Side-chain substitutions in a minibinder against a Methanolobus transcriptional regulator

The target was a transcriptional regulator from Methanolobus sp.

Target sequence: MQEEPLQKLNEKEYNVVKILQTIKVRRSHALVIVALAGRKELKSSEIEKVTGLCQPEVSNTMRDLRKMDWVSVQKDPFVEQKGRPHNLYKLKYPLKTIIKTLEKQILREQHENLKIIAKLKERT

Starting binder sequence: MTEEEKEEEETQDMFDDALMEKVYEVAEAFEAKNGILSDILENDPELKKEYSKIFKYARKEMYAKYKAKAAERKAARKQ

Predicted complex (target, then binder):
């Protein structure tokens, strides 16, 4: 009887979260990224329900993801009758694009590390 | 669902959005004293508890002020 329209992350989604964690994406970030990737756009309260994160964790995660420019806030132009538009959060880019960005960051970090090693080898 | 229930739900949603922007100030102040908040929430249970208390207190104060302002606006419209 109690069927909810908004579902928590499923097993396949949790597997993607685990994979993101192995490449050093924080668990809270991975949970929110995957939740938004599968559901288009969510209110902040819905992000809490889908991910199981508490409100302080969601708030901080959204702060981080907005700084990275990976999440956007969509507001309705306005509500003509009554009420105010609420913020809907979504990934700014498809998950595939976010993954490509992570790959580029990893490759740049490795290249910089190899430059440092090369300098050490020159001094010996 | 009644009209009052719809209005209360919309009020809560608007407050939650405003709360998220306000707590950025709380997060930045906490980081200035304690370090990166993302690391703390993941790895430091004691500081996580402290931040959670600060967050809950800030939310409680903001909600009380928000509800008071909403009531004032409704009263003003009756005039």
């Amino acid at each position: 009887m109690q069927e909810e329209p908004l579902q928590k992350l499923n097993e396949k989604e949790y597997n993607v979260v685990k994979i993101l964690q192995t490449i050093k994406v924080r668990r809270s970030h991975a949970l929110v990224i995957v939740a938004l990737a599968g559901r288009k756009e969510l209110k902040s309260s819905e992000i809490e329900k889908v991910t199981g994160l508490c409100q302080p964790e969601v708030s901080n995660t959204m702060r981080d993801l907005r700084k990275m420019d990976w999440v956007s806030v969509q507001k309705d132009p306005f509500v003509e009758q009554k009420g105010r538009p609420h913020n809907l959060y979504k990934l700014k880019y498809p998950l595939k694009t976010i993954i490509k960005t992570l790959e580029k960051q990893i490759l740049r970090e490795q290249h910089e590390n190899l430059k440092i090693i090369a300098k050490l080898k020159e001094r010996t | 669902m009644t009209e009052e229930e719809k209005e209360e739900e919309e009020t809560q949603d608007m407050f939650d959005d405003a709360l998220m922007e306000k707590v950025y100030e709380v997060a930045e102040a906490f980081e200035a004293k304690n370090g990166i908040l993302s690391d703390i929430l993941e790895n430091d249970p004691e500081l996580k508890k402290e931040y959670s208390k600060i967050f809950k207190y800030a939310r409680k104060e903001m909600y009380a002020k928000y509800k008071a302002k909403a009531a004032e606006r409704k009263a003003a419209r009756k005039q």

All structures and effects on binding described here were predicted by computation, and none was measured experimentally.

The first design combined M20F in binder helix 1 with D39S in helix 2, and was predicted to weaken binding greatly relative to the starting binder, its parent sequence. Met20 had packed against target Ser44, Met62 and Tyr89, while Asp39 formed a salt bridge with target Arg26. The variant could not be placed reliably on the target. A rigid ring may have fitted less well than flexible methionine, or the lost charge may have mattered.

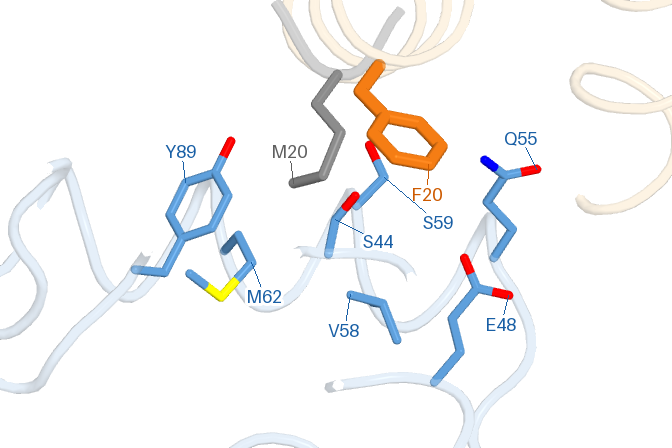
M20F near target Ser44, Met62 and Tyr89, with the old side chain in gray, the new one in orange and target residues in blue. The close-ups each come from a single predicted structure, whose polar contacts are dashed; the description keeps to bonds found in a majority of the models.

With M20L and D39E, predicted binding was greatly reduced, and no dependable model of the complex emerged. Leucine preserved hydrophobicity and glutamate preserved charge, which suggested that shape or reach mattered at one or both positions.

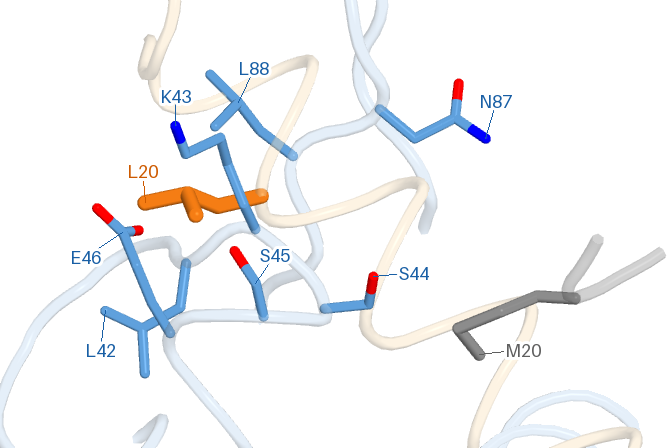
M20L near target Lys43, Ser44 and Asn87.

E9K and D16A, both in helix 1, were predicted to diminish binding sharply. Binder Glu9 had no persistent partner, and Asp16 only grazed target Ser44. These sparse contacts did not explain why the variant lacked a well-defined binding position.

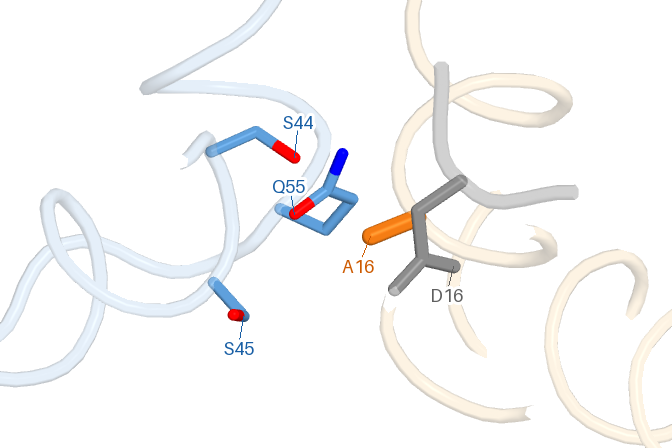
D16A beside target Ser44, Ser45 and Gln55.

Pairing D16A with Y24D in helix 1 was predicted to be harmful. Binder Tyr24 had rested against target Arg63 and hydrogen-bonded to target Arg66. Asp24 kept the first contact and turned the second into a salt bridge, while Ala16 brushed target Ser44 and Gln55. The binder shifted, and its Glu31 gained a salt bridge to target Lys67, so additional ion pairs did not guarantee a better outcome.

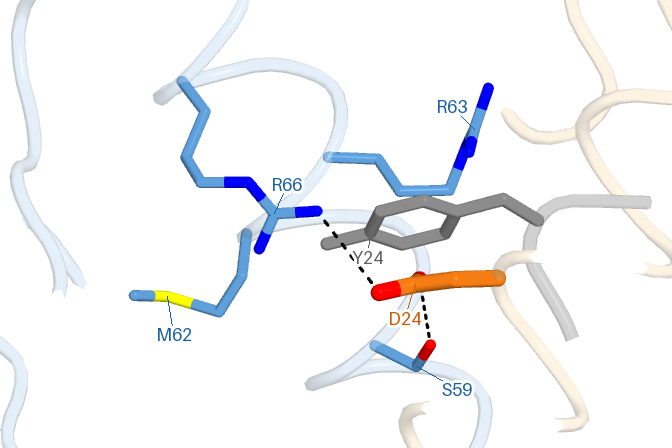
Y24D beside target Arg63 and Arg66.

D16A together with F55H in helix 3 was predicted to weaken binding severely. Binder Phe55 had lain against target Gln55, Pro56 and Ser59, and the variant's placement was uncertain. Aromatic rings often stack well on proline, so the smaller, more polar histidine may have covered this patch less well, although its effect was not isolated.

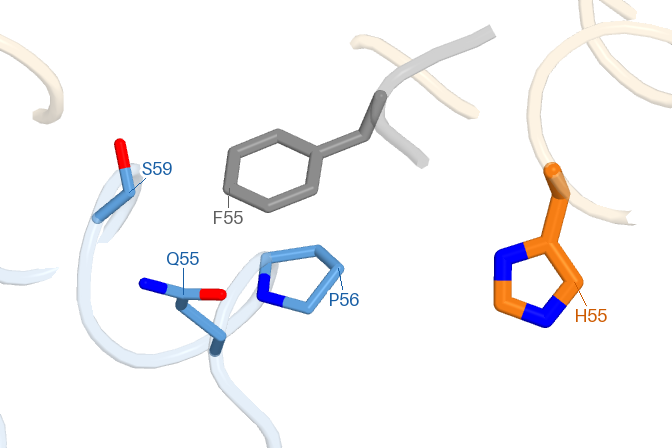
F55H beside target Gln55, Pro56 and Ser59.

The adjacent helix 1 substitutions V23E and Y24D were predicted to strengthen binding greatly. Binder Val23 had scarcely reached target Ser59, whereas Glu23 hydrogen-bonded to it. Asp24 again lay against target Arg63 and formed a salt bridge with target Arg66. The binder shifted, pairing its Asp17 with target Lys75 and bringing its Arg59 against target Gln55.

Two carboxylates plausibly suited a target helix that presented a hydroxyl and two arginines. Because Y24D had fared poorly alongside D16A, however, the gain could not be assigned to its salt bridge alone. Both substitutions were carried forward, and this design became the parent sequence.

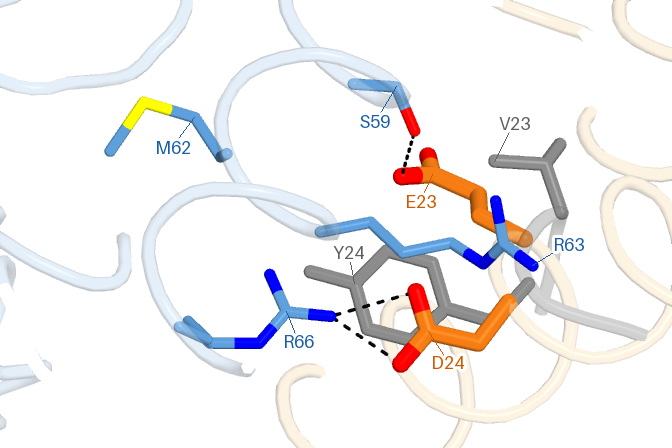
V23E and Y24D with target Ser59, Met62, Arg63 and Arg66.

Predicted binding was greatly reduced by D16S and M20T. In the shifted parent, binder Asp16 formed a salt bridge with target Arg84 and touched the adjoining Pro85, while Met20 now leaned on target Arg66. The variant had no reliable placement. Serine removed a charge, and short, branched threonine probably could not match the reach of methionine.

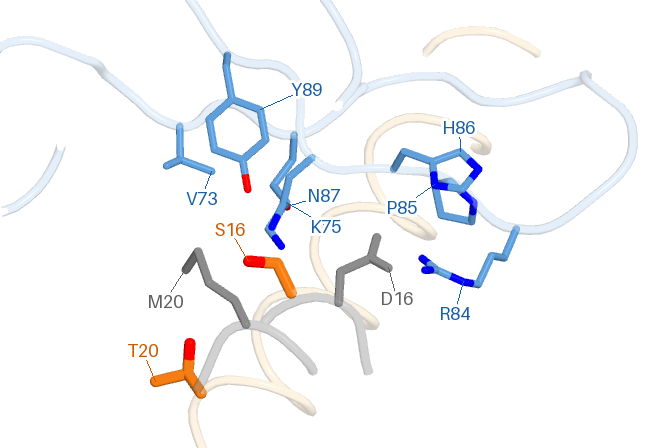
D16S and M20T near target Val73, Arg84, Pro85 and Tyr89.

E28D in helix 1 and F55H were predicted to be harmless, though they offered no clear gain and were not retained. Binder Asp28 formed a salt bridge with target Arg63, which Glu28 had only grazed. His55 kept the contact with target Pro56 but lost those with Gln55 and Ser59. Contacts also rearranged along the target loop between Lys75 and Pro85, and the gains and losses may have cancelled.

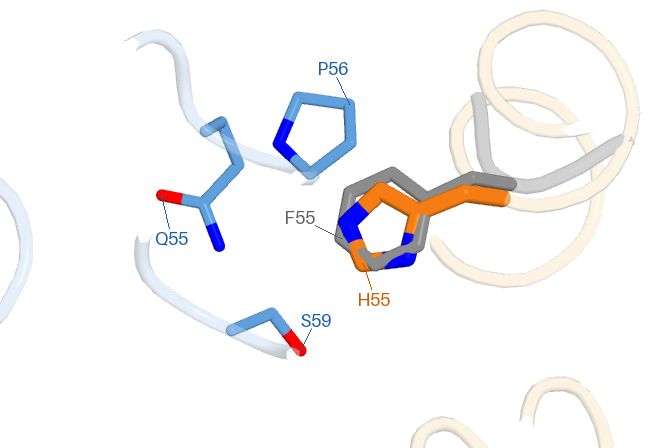
F55H with target Gln55, Pro56 and Ser59.

A design carrying M20W and the helix 3 substitution S52I was predicted to diminish binding. Binder Trp20 lay against target Arg66 as methionine had, and Ile52 made fuller contact with target Pro56 than serine had. The contacts gave no clear reason for the decline, but added hydrophobic bulk brought no net benefit.

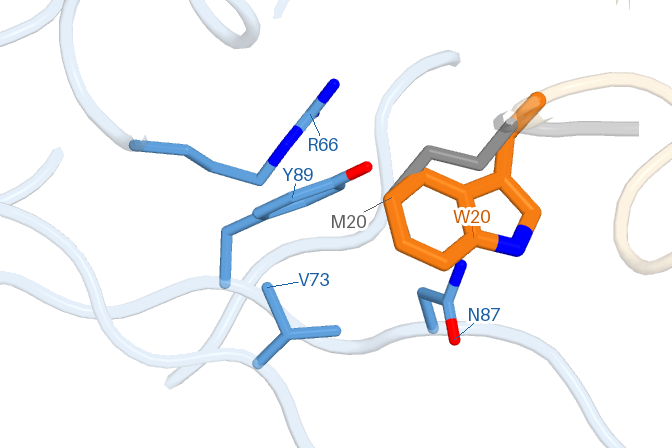
M20W among target Arg66, Val73, Asn87 and Tyr89.

E31R in helix 1 and L37M in helix 2 were predicted to be very harmful. Binder Glu31 had formed a salt bridge with target Arg63, and Leu37 had packed against target Asn60. No trustworthy arrangement was obtained for the variant. Placing a positive charge near the target's arginine was a likely cause, although replacing the leucine could also have contributed.

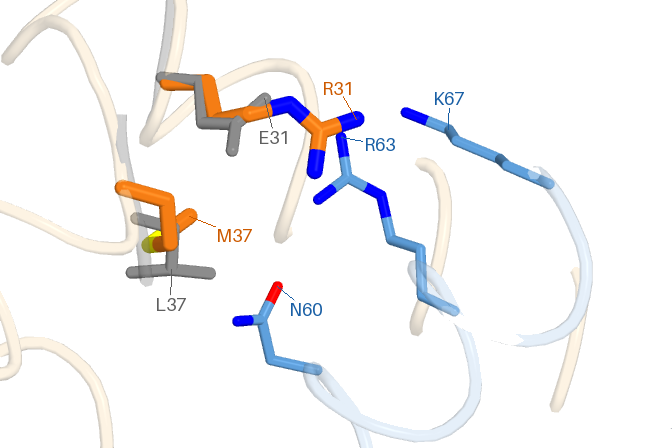
E31R and L37M near target Asn60, Arg63 and Lys67.

With D16Y and D17Q in helix 1, predicted binding was essentially unchanged, and the parent sequence was kept. The salt bridges from binder Asp16 to target Arg84 and from binder Asp17 to target Lys75 both disappeared. Tyr16 only skimmed the target loop, and Gln17 had no lasting partner. Binder Asp13 took over the pairing with Lys75, suggesting that a nearby acid could compensate.

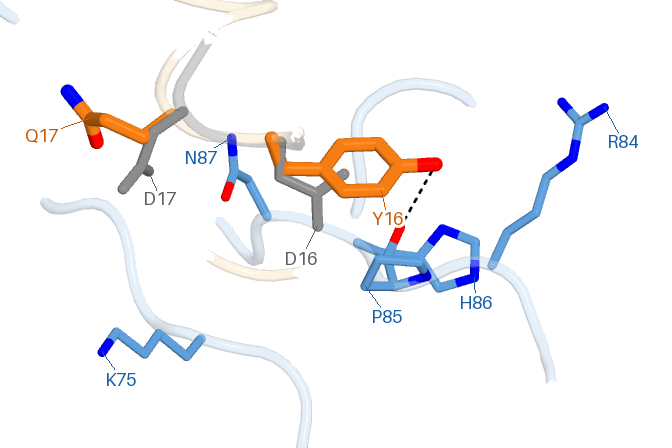
D16Y and D17Q near target Lys75, Arg84, Pro85 and Asn87.

F15Q and E23S, both in helix 1, were predicted to weaken binding greatly. Binder Phe15 had no steady contact with the target, while Glu23 supplied the hydrogen bond to target Ser59. The variant's position was unresolved. Serine may have been too short to preserve that bond, or losing phenylalanine may have disturbed the binder's own packing.

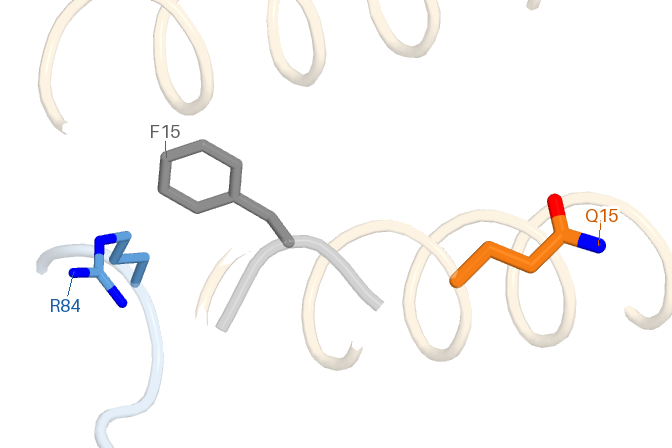
F15Q near target Arg84.

Combining L19E in helix 1 with D39E was predicted to diminish binding steeply. Binder Leu19 had lightly touched target Arg84, and Asp39 had paired with target Arg26. Although both new side chains were acids at positions near arginines, no convincing complex resulted. Both designs containing D39E had now fared badly, consistent with a preference for the shorter aspartate but not proof of one.

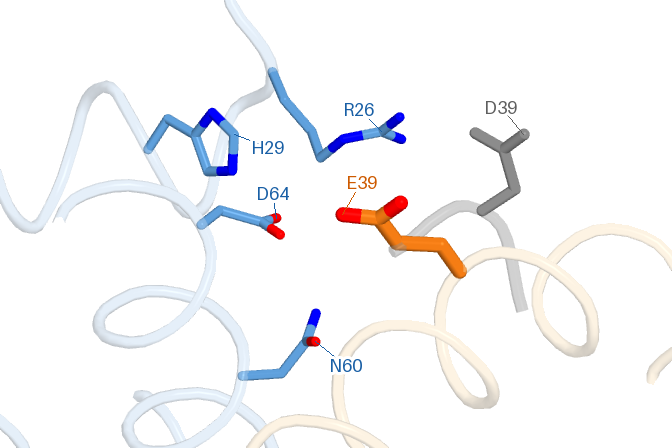
D39E near target Arg26, His29, Asn60 and Asp64.

D16A and F55H, this time in the parent sequence containing Glu23 and Asp24, were predicted to be very harmful. The binder adopted a different orientation. Its residue 16 left target Arg84 and Pro85 for glancing contacts with Asn60 and Arg63, and its residue 55 left the patch around target Pro56 to hydrogen-bond with target Glu57. Since F55H had been tolerated with E28D, loosening two separate attachment points at once may have been the difficulty.

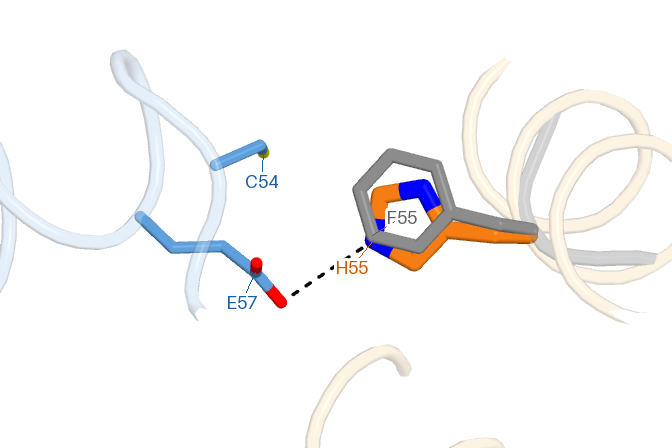
F55H near target Cys54 and Glu57.

Predicted binding was reduced when M20E was joined by E42M in helix 2. Binder Glu20 stayed against target Arg66 and added a salt bridge to it. Met42, however, lost the glutamate's salt bridge to target Arg26 and merely brushed the neighbouring Arg27. The new ion pair apparently did not make up for losing the old one, the methionine at position 20, or both.

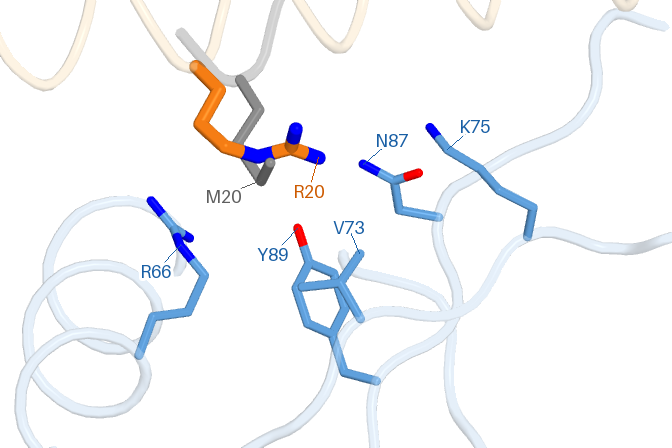
M20R among target Arg66, Val73, Lys75 and Tyr89.



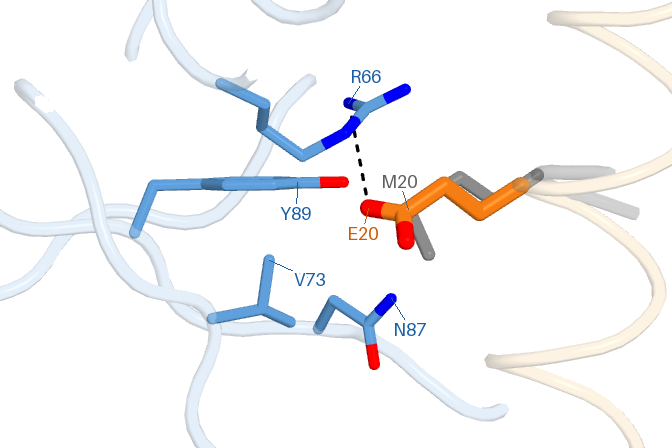
M20E among target Arg66, Val73, Asn87 and Tyr89.

In the design immediately preceding that one, M20R and E31Q were predicted to weaken binding severely. The first put a positive charge where binder Met20 had met target Arg66, and the second neutralised the acid paired with target Arg63. The variant could not be positioned reliably, and both changes probably conflicted with this basic surface.

E9K and D16A, introduced into the current parent sequence, were predicted to boost binding. Where binder Glu9 had lacked a partner, Lys9 hydrogen-bonded to the backbone of target Asp76 and lay along Pro77 and Val79. Ala16 gave up the contacts with target Arg84 and Pro85 and settled against His86. Binder Glu8 and Gln12 also gained contact with target Val79, and Gln12 hydrogen-bonded to the backbone of target Glu80.

Lysine plausibly suited this loop by offering both a hydrocarbon stem and a terminal hydrogen-bond donor. The same pair had been predicted to be very harmful in the starting binder, so its benefit appeared to depend on V23E and Y24D, perhaps through the accompanying shift. This design became the parent sequence.

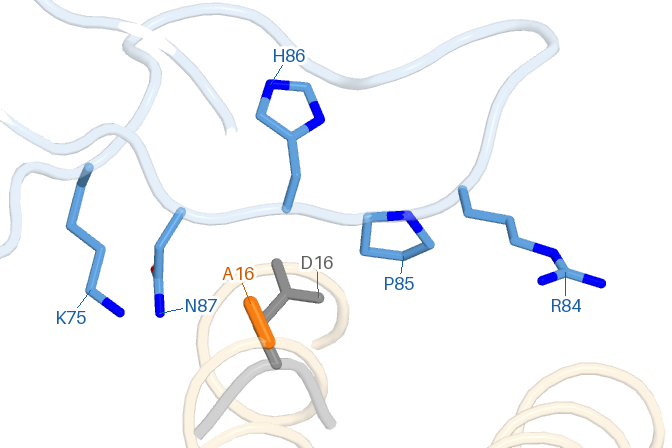
D16A beside target Arg84, Pro85 and His86.

A16P with the helix 3 substitution R59N was predicted to diminish binding greatly. Binder Ala16 had rested on target His86, while Arg59 packed against and hydrogen-bonded to target Gln55, despite lying near the like charge of target Arg84. The variant had no well-defined placement. Proline may have distorted helix 1, and asparagine may have been too short to reach the glutamine.

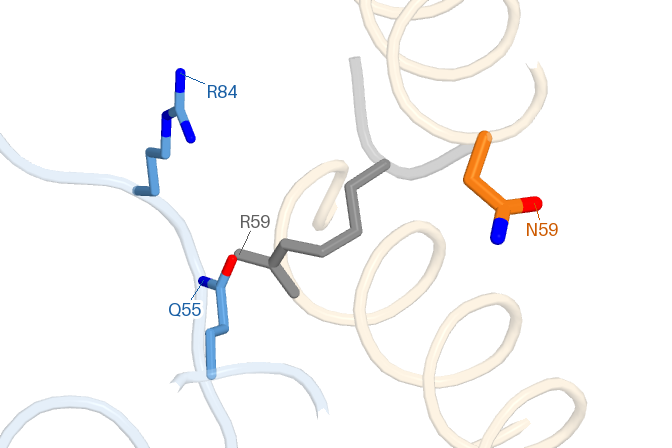
R59N near target Gln55 and Arg84.

The best design overall carried E9K, D16A, V23E and Y24D. Its predicted binding was greatly improved over that of the starting binder, and its interface was modelled with confidence.

Final binder sequence: MTEEEKEEKETQDMFADALMEKEDEVAEAFEAKNGILSDILENDPELKKEYSKIFKYARKEMYAKYKAKAAERKAARKQ

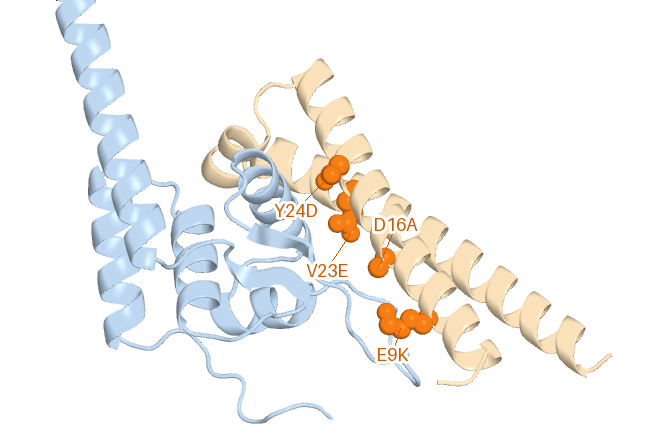
The whole final complex, with the target in pale blue, the binder in pale orange and the side chains changed by E9K, D16A, V23E and Y24D as orange spheres.

The predictions favored a binder that met this target's basic and polar side chains with well-placed acids: Glu23 at target Ser59, Asp24 at target Arg66, Glu31 at target Arg63, and Asp39 and Glu42 at target Arg26. Nonpolar packing came from Met20 against target Arg66 and Val73, Leu37 against target Asn60, and Phe55 against target Pro56. Once Glu23 and Asp24 were present, the target loop from Asp76 to His86 was best matched by a long lysine at binder position 9 together with a small alanine at 16.

Because substitutions came in pairs, the liabilities remained inferences. The predictions disfavored every design that replaced binder Met20, changed the acids at 31, 39 or 42, shortened Glu23 or Arg59, or put proline in helix 1. They favored matching charge and side-chain reach to the way the binder sat on the target over simply adding bulk or salt bridges.